# Fitting an antibody to the strands and charged rim of an acetyltransferase

The site on bacterial [ribosomal protein bS18]-alanine N-acetyltransferase posed a mixed chemical problem. Its strands exposed hydrophobic side chains among closely spaced acids and bases, so an antibody residue approaching an opposite charge often approached a like one too. All structures and outcomes described here were computed, not measured.

Target sequence: MTNQFKFSDLAEADLADISELESKCFADPWPAKAFEDEINNELSRSILIRTKEGELVAYCIFWIVGPEAHLLSIAVSPAHRRLGIAKMLMLKMFEMAILELAEYVVLEVRKSNEAAKTLYRILGFQTIGFRRRYYQNGEDAEVMVLQIA

Starting antibody Fv: VH: EVQLQESGPSLVKPSQTLSLTCSVTGDSFRFKFMSWIRKFPGNKLEYMGYIDYKGDADYHPSLKSRISITRDTSKNQHYLQLSSVTTEDTATYYCANGVLDYWGEGTLVTVSA VL: DIVLTQSPATLSVTPGDSVSLSCRASQSVGNKLHWYQQKSHESPRLLIKYASTLESGIPSRFSGSGSGTDFTLSINSVETEDFGMYFCQQDKDSLYTFGGGTKLEIK

Co-folded model of the target and the binder:
């Protein structure tokens, strides 16, 4: 499975593709400037997945601050969903975070996003907080954590 | 195995501050996220609030002026303080994990002159 | 606040009967509705999460249904250990609220 895909970090050449994928995946996409800011942020880590043909399939962006790896954004192309790509991306992120001595991964997820929460629970995440009215439509976030070390 | 145990006074006088402790035994990251709930005479449940894994708390609006939920991570203990109590605060008080799938045994607190 | 109204307040049944308990929300909560049982001298126990998902270790005679504003907890063939209080709880607003409860008692 993994030999069909190429992994890379976020670079300026990726900004158009990542912005396009973001807009296909979310009703409230990150602006392109937010991705650009991550390129120069020393806390930021990124994983992009492309096909051998160069099509952007998936990405995640996370920060590492001391023992905490904070997943900020993750997306998988609609055309490539249900192929285990989200899980593969998360496992790669865990590997990177462990090598950088992070002890846990934290994320926020919409309370309504059952598909994402199901994946996170399968991976061992547990809800350990809320952020009330976190999203633009007034929806609460669940804060979920996985211990990795 | 994880255990949650509430402790504190069973009798508090009106206008005083009710102080309860929830002791967590066992190891689980999920118990850094804790809720307090109380059950009134007549079997009504009221969610009081929570403290998250970073120590940030949020409270039911009806209680915000009088409630504090805090934690001491070195003792693995969570605390509830409710100030200016009246007889209407008589209830059984429970701690639970933040999503309420595991509850302590509860402790009855009576507020009486 | 999201108000949850449970009915009936009390339900008297004979062991072996099948029963349904109602919970109605003042606004849509999607599937963010959970059910608890509390027996005399015990703490509440989670039975059903997300309207219809049976918690691990709960007997299969319990089931939940509904979405939005109207929810039902069903007990197929009530057993003597099932008597007690039943509460619904909403999880759409992270400052939870509970229903007023239904007492299931022996006839």
């Amino acid at each position: 499975m993994t030999n069909q895909f190429k992994f890379s970090d976020l670079a300026e050449a990726d900004l158009a593709d990542i912005s396009e994928l973001e807009s296909k995946c979310f009703a409230d996409p990150w602006p392109a400037k937010a991705f650009e800011d991550e390129i120069n942020n020393e806390l930021s880590r990124s994983i992009l997945i492309r096909t051998k043909e160069g099509e952007l399939v998936a990405y995640c962006i996370f920060w590492i601050v001391g023992p905490e790896a904070h997943l900020l954004s993750i997306a998988v192309s609609p055309a490539h969903r249900r192929l285990g790509i989200a899980k593969m991306l998360m496992l790669k992120m865990f590997e990177m975070a462990i090598l950088e001595l992070a002890e846990y991964v934290v994320l926020e997820v919409r309370k309504s996003n059952e598909a994402a929460k199901t994946l996170y629970r399968i991976l061992g995440f547990q809800t350990i907080g809320f952020r009330r009215r976190y999203y633009q439509n007034g929806e609460d976030a669940e804060v979920m954590v996985l211990q990795i070390a | 195995e994880v255990q949650l145990q509430e402790s504190g006074p069973s009798l508090v006088k009106p206008s005083q501050t009710l102080s309860l402790t929830c002791s967590v035994t066992g190891d689980s990251f999920r118990f850094k996220f804790m809720s307090w709930i109380r059950k009134f005479p007549g079997n009504k449940l009221e969610y009081m609030g929570y403290i998250d894994y970073k120590g940030d708390a949020d409270y039911h609006p009806s209680l915000k002026s009088r409630i504090s939920i805090t934690r001491d991570t070195s003792k693995n203990q969570h605390y509830l303080q409710l100030s200016s109590v009246t007889t209407e605060d008589t209830a059984t008080y429970y701690c639970a994990n933040g999503v309420l799938d595991y509850w302590g045994e509860g402790t009855l607190v009576t507020v009486s002159a | 606040d999201i108000v949850l109204t449970q009915s009936p307040a009390t339900l008297s049944v004979t062991p072996g009967d099948s029963v349904s308990l109602s919970c109605r929300a003042s606004q849509s909560v999607g599937n963010k509705l959970h059910w608890y049982q509390q027996k005399s001298h015990e703490s509440p126990r989670l039975l059903i999460k997300y309207a219809s998902t049976l918690e691990s270790g709960i007997p299969s005679r319990f089931s939940g249904s509904g979405s939005g504003t109207d929810f039902t907890l069903s007990i197929n063939s009530v057993e003597t250990e099932d008597f007690g209080m039943y509460f619904c709880q909403q999880d759409k607003d992270s400052l939870y609220t509970f229903g007023g409860g239904t007492k299931l008692e022996i006839k």

Numbering runs sequentially along each chain. HC and LC mark the antibody's heavy and light chains, and unprefixed residues belong to the target. Each step mutated the incumbent, the best design so far, and was judged against it.

## 1. HC F29L

According to the structural model, HC F29L left binding essentially unaffected. Phenylalanine had rested against V145 and Q147, whereas leucine only grazed them, Q126 and I128. Close aromatic packing seemed dispensable here, and the starting design remained the incumbent.

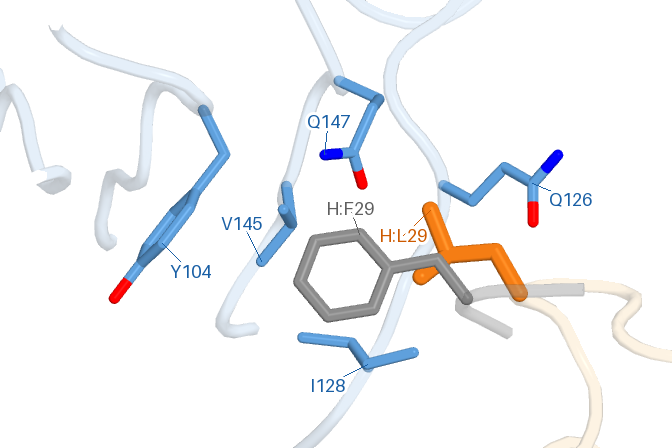
HC F29L near I128, V145 and Q147, with the old side chain gray, the new one orange and target residues blue. Each close-up shows one of several predicted models, with close polar atoms joined by dashes; the description keeps to bonds found in a majority of the models.

## 2. LC S94L

Introduced into this binder, LC S94L was a severe predicted setback. The serine in CDR-L3 had hydrogen-bonded to K111 and D140 while lying against F130 and R132. The variant could not be placed reliably, but leucine's greater bulk and missing hydroxyl were plausible causes.

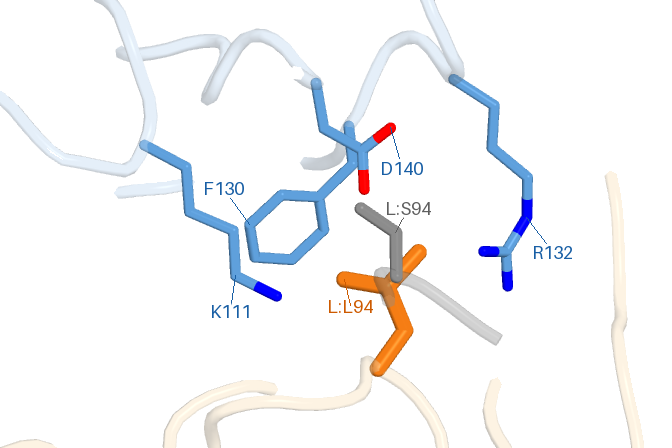
LC S94L with target K111, F130, R132 and D140.

## 3. LC D93S

With LC D93S, the antibody was expected to bind worse. Aspartate had formed a salt bridge with R132 despite lying near D140. Serine merely brushed D140, and neighbouring LC S94 lost its contacts with K111 and R132. The bridge apparently outweighed any repulsion between the acids.

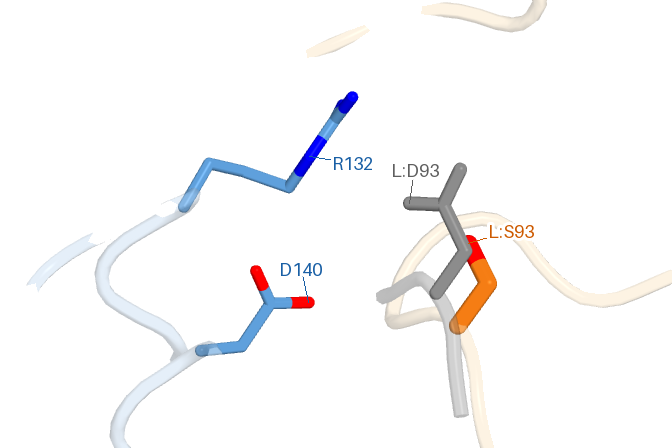
LC D93S beside target R132 and D140.

## 4. LC D93E

For LC D93E, the predicted outcome was a loss of affinity. Glutamate stayed near D140 but failed to bridge to R132, and LC S94 lost hydrogen bonds. The position thus seemed to require aspartate's length as well as its charge.

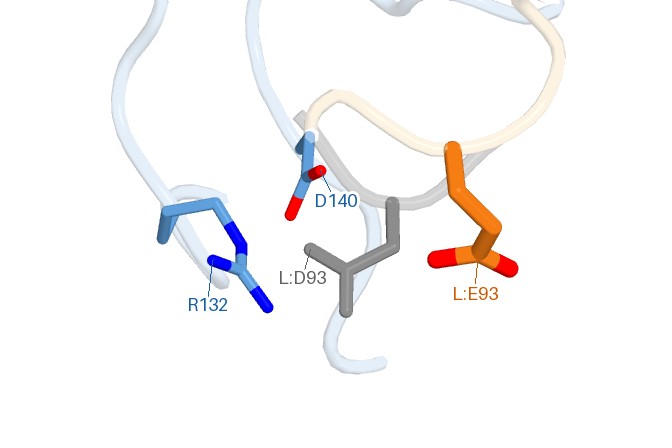
LC D93E beside target R132 and D140.

## 5. LC K32Y

In the model, LC K32Y decreased binding sharply. This CDR-L1 lysine had paired with E114 and hydrogen-bonded to the K111 backbone. No dependable pose emerged for tyrosine, so the value of a flexible cation here could only be inferred.

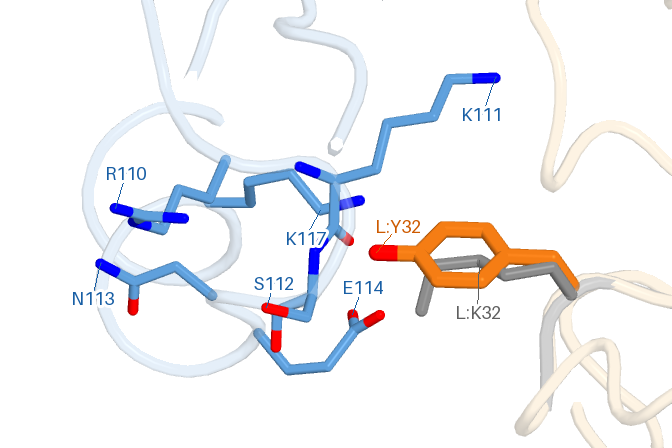
LC K32Y, laid onto the earlier design's pose, near K111, E114 and K117.

## 6. HC K54D

HC K54D was a major setback for computed binding. Charge reversal in CDR-H2 exchanged a salt bridge with E68 for one with R131, previously a like-charged neighbour. However, LC D93 lost its bridge to R132 and LC S94 its bond to K111, suggesting that the new pairing came at the light chain's expense.

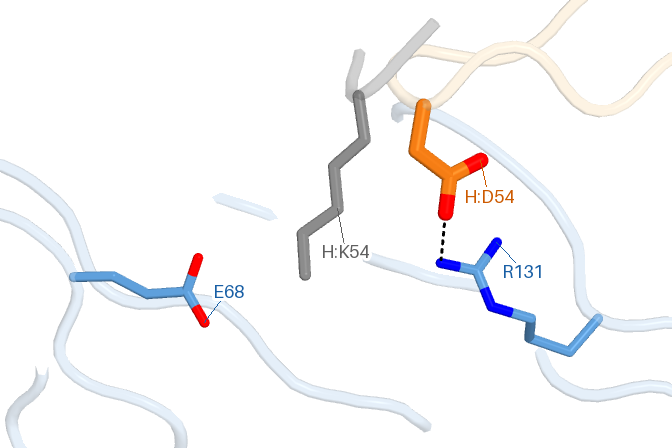
HC K54D with target E68 and R131.

## 7. LC D91E

Once LC D91E was made, the antibody was predicted to bind better, and the variant became the incumbent. Glutamate kept the backbone hydrogen bond to K111 and remained near E142, but gave up the K111 salt bridge and gained contact with F130. Packing by the longer side chain may have supplied the benefit.

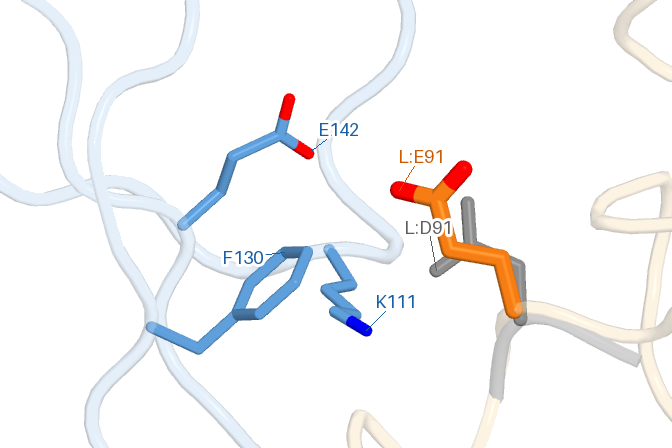
LC D91E among target K111, F130 and E142.

## 8. LC Y96M

The prediction for LC Y96M was little change in affinity, and tyrosine was retained. Methionine lay against F130 as the ring had done, suggesting that hydrophobic contact sufficed without aromaticity.

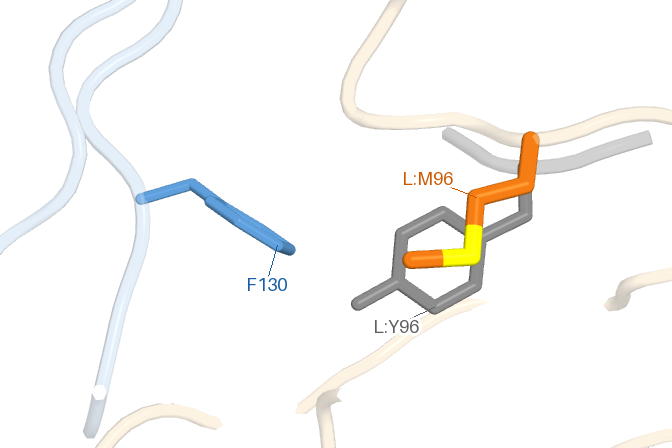
LC Y96M beside target F130.

## 9. LC L95R

According to the model, LC L95R greatly decreased binding. Arginine preserved leucine's contact with R132 but set two positive charges together, and HC D58 lost its salt bridge to R132. Repulsion probably dominated, even though LC E91 gained a bridge to K111.

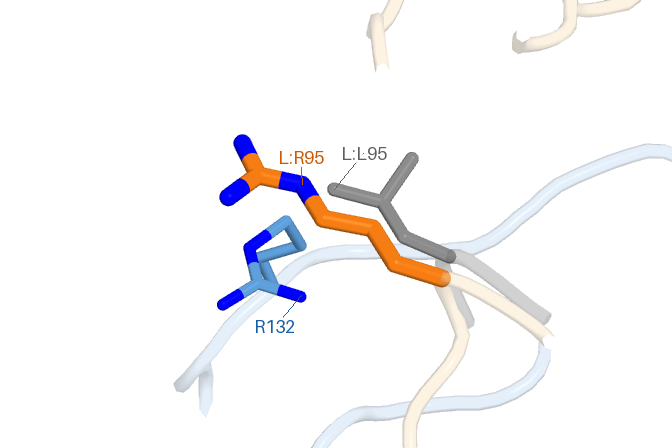
LC L95R beside target R132.

## 10. HC F33N and LC Y96G

Introduced together, HC F33N and LC Y96G were a predicted setback. Asparagine hydrogen-bonded to the F130 backbone but surrendered phenylalanine's packing against T127 and F130, while glycine also abandoned F130. HC Y53 lost its backbone bond to I128. Uncovering F130 was a plausible cost, though neither mutation could be blamed separately.

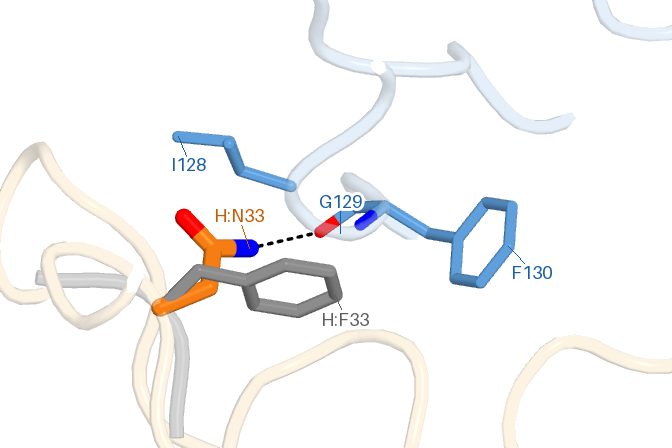
HC F33N near I128, G129 and F130, with the old binder laid onto the new pose.

## 11. LC S94R

With LC S94R, the antibody was expected to bind far worse. Arginine formed a salt bridge with D140, but forfeited serine's hydrogen bonds and brought positive charge near R132. LC E91 also lost its backbone bond to K111. As with leucine, the side chain may have been too large.

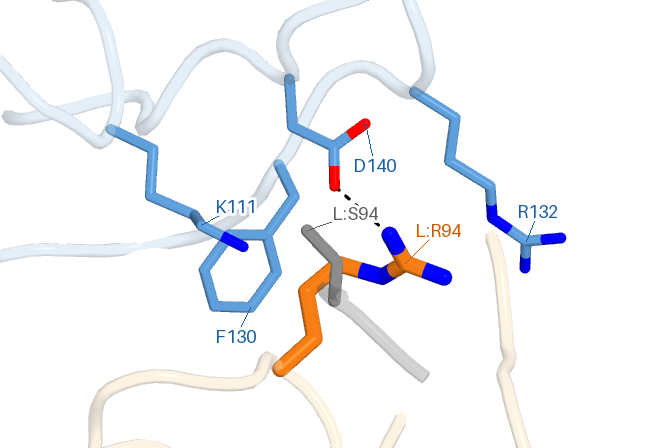
LC S94R with target K111, F130, R132 and D140.

## 12. HC R30V

For HC R30V, computed affinity was about the same, and the incumbent stood. Arginine had leaned on Q126, whereas valine made no lasting contact, so that interaction probably contributed little.

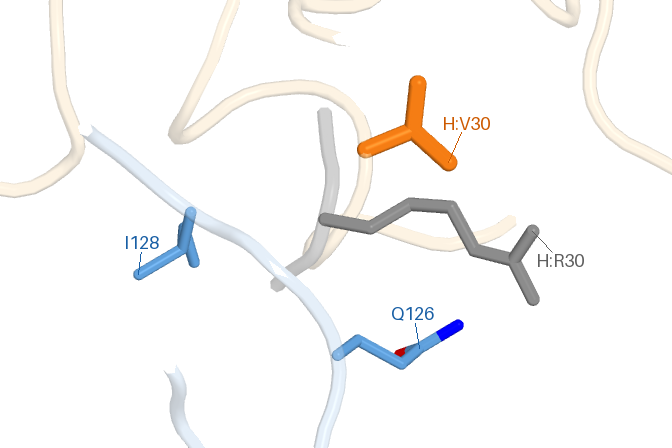
HC R30V near target Q126 and I128.

## 13. LC K32R and LC Y96K

In the structural model, LC K32R with LC Y96K strongly decreased binding. Arginine bridged to both E114 and E142 but left K111 and lay near K117 and R121. The new lysine lost tyrosine's contact with F130, and LC E91 lost its backbone bond to K111. Either mutation, or their combination, could have been responsible.

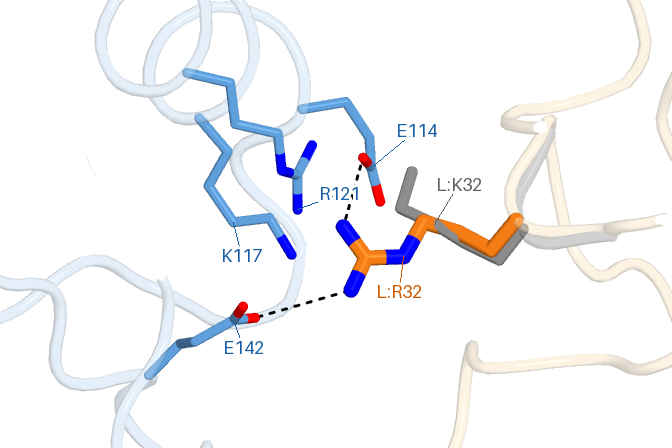
LC K32R near E114, K117, R121 and E142, with the old binder laid onto the new pose.

## 14. HC F33Y

Introduced into the incumbent, HC F33Y was a predicted improvement and was carried forward. Tyrosine kept the ring against I128, G129 and F130, traded T127 for V143, and hydrogen-bonded to the F130 backbone. HC Y53 shifted from I128 to V106 and E108, and HC Y50 from F130 to the R132 backbone. Asparagine had also bonded to F130, so tyrosine's advantage may have been adding that bond while keeping aromatic packing.

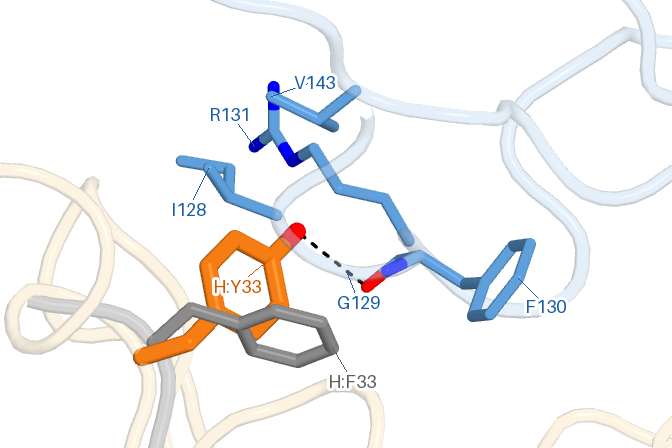
HC F33Y near I128, G129, F130 and V143, with the old binder laid onto the new pose.

## 15. HC F29L and LC K32R

When HC F29L and LC K32R were made together, the antibody was predicted to bind better, and both entered the incumbent. Leucine kept contact with Y104 and V145 and exchanged I128 for Q147. Arginine paired with E142 in place of E114 and hydrogen-bonded to the K111 backbone, while LC E91 gained a salt bridge to K111. Leucine's earlier neutrality pointed toward arginine, but neither was tested alone in this background.

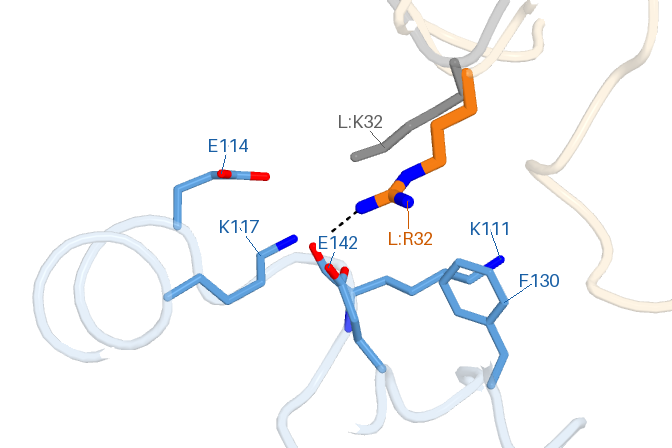
LC K32R among target K111, E114, K117 and E142.

## 16. LC S94Y

For LC S94Y, the predicted outcome was a large loss of affinity. Tyrosine hydrogen-bonded to R132 but lost serine's contacts with K111, F130 and D140. The salt bridges from HC D52 to R131 and LC E91 to K111 also disappeared, again suggesting that bulk here disturbed the surrounding network.

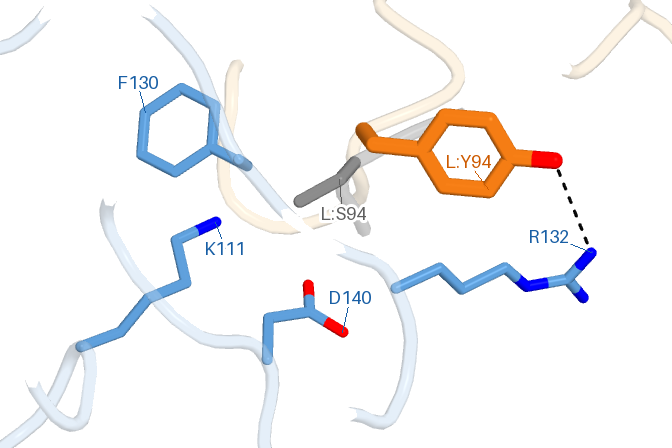
LC S94Y with target K111, F130, R132 and D140.

## The resulting design and the target's preferences

The best design, from step 15, carried HC F29L, HC F33Y, LC K32R and LC D91E. It was predicted to bind far better than the start, with a confidently modelled interface.

Final sequence: VH: EVQLQESGPSLVKPSQTLSLTCSVTGDSLRFKYMSWIRKFPGNKLEYMGYIDYKGDADYHPSLKSRISITRDTSKNQHYLQLSSVTTEDTATYYCANGVLDYWGEGTLVTVSA VL: DIVLTQSPATLSVTPGDSVSLSCRASQSVGNRLHWYQQKSHESPRLLIKYASTLESGIPSRFSGSGSGTDFTLSINSVETEDFGMYFCQQEKDSLYTFGGGTKLEIK

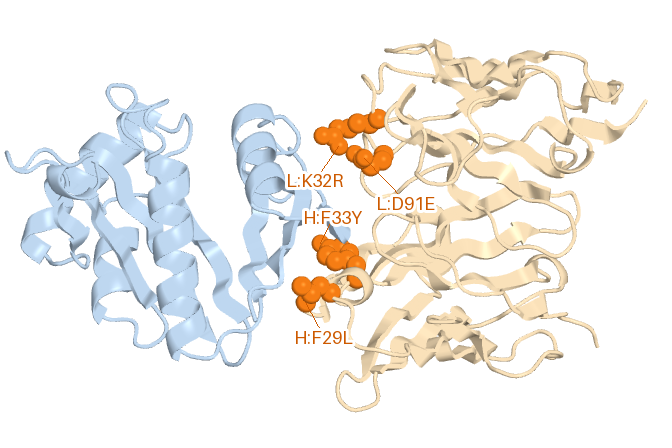
The final complex, with the target pale blue, the binder pale orange and side chains differing from the start as orange spheres.

On the strands, the predictions favored an aromatic hydrogen-bonding residue at HC 33, covering I128 to F130 and V143, alongside tyrosines at HC 50 and HC 53. Either hydrophobic residue tried served at HC 29, as did tyrosine or methionine at LC 96, while HC 30 mattered little.

At the charged rim, they favored glutamate at LC 91 against K111 and F130, and a flexible cation at LC 32, with arginine reaching E142 in the best design. They also favored aspartate at LC 93 for R132 and, most consistently, a small serine at LC 94 bonding to K111 and D140. The changes to avoid were enlarging LC 94, placing positive charge at LC 95, reversing the charge at HC 54 and, on the weaker evidence of paired mutations, stripping hydrophobic cover from F130.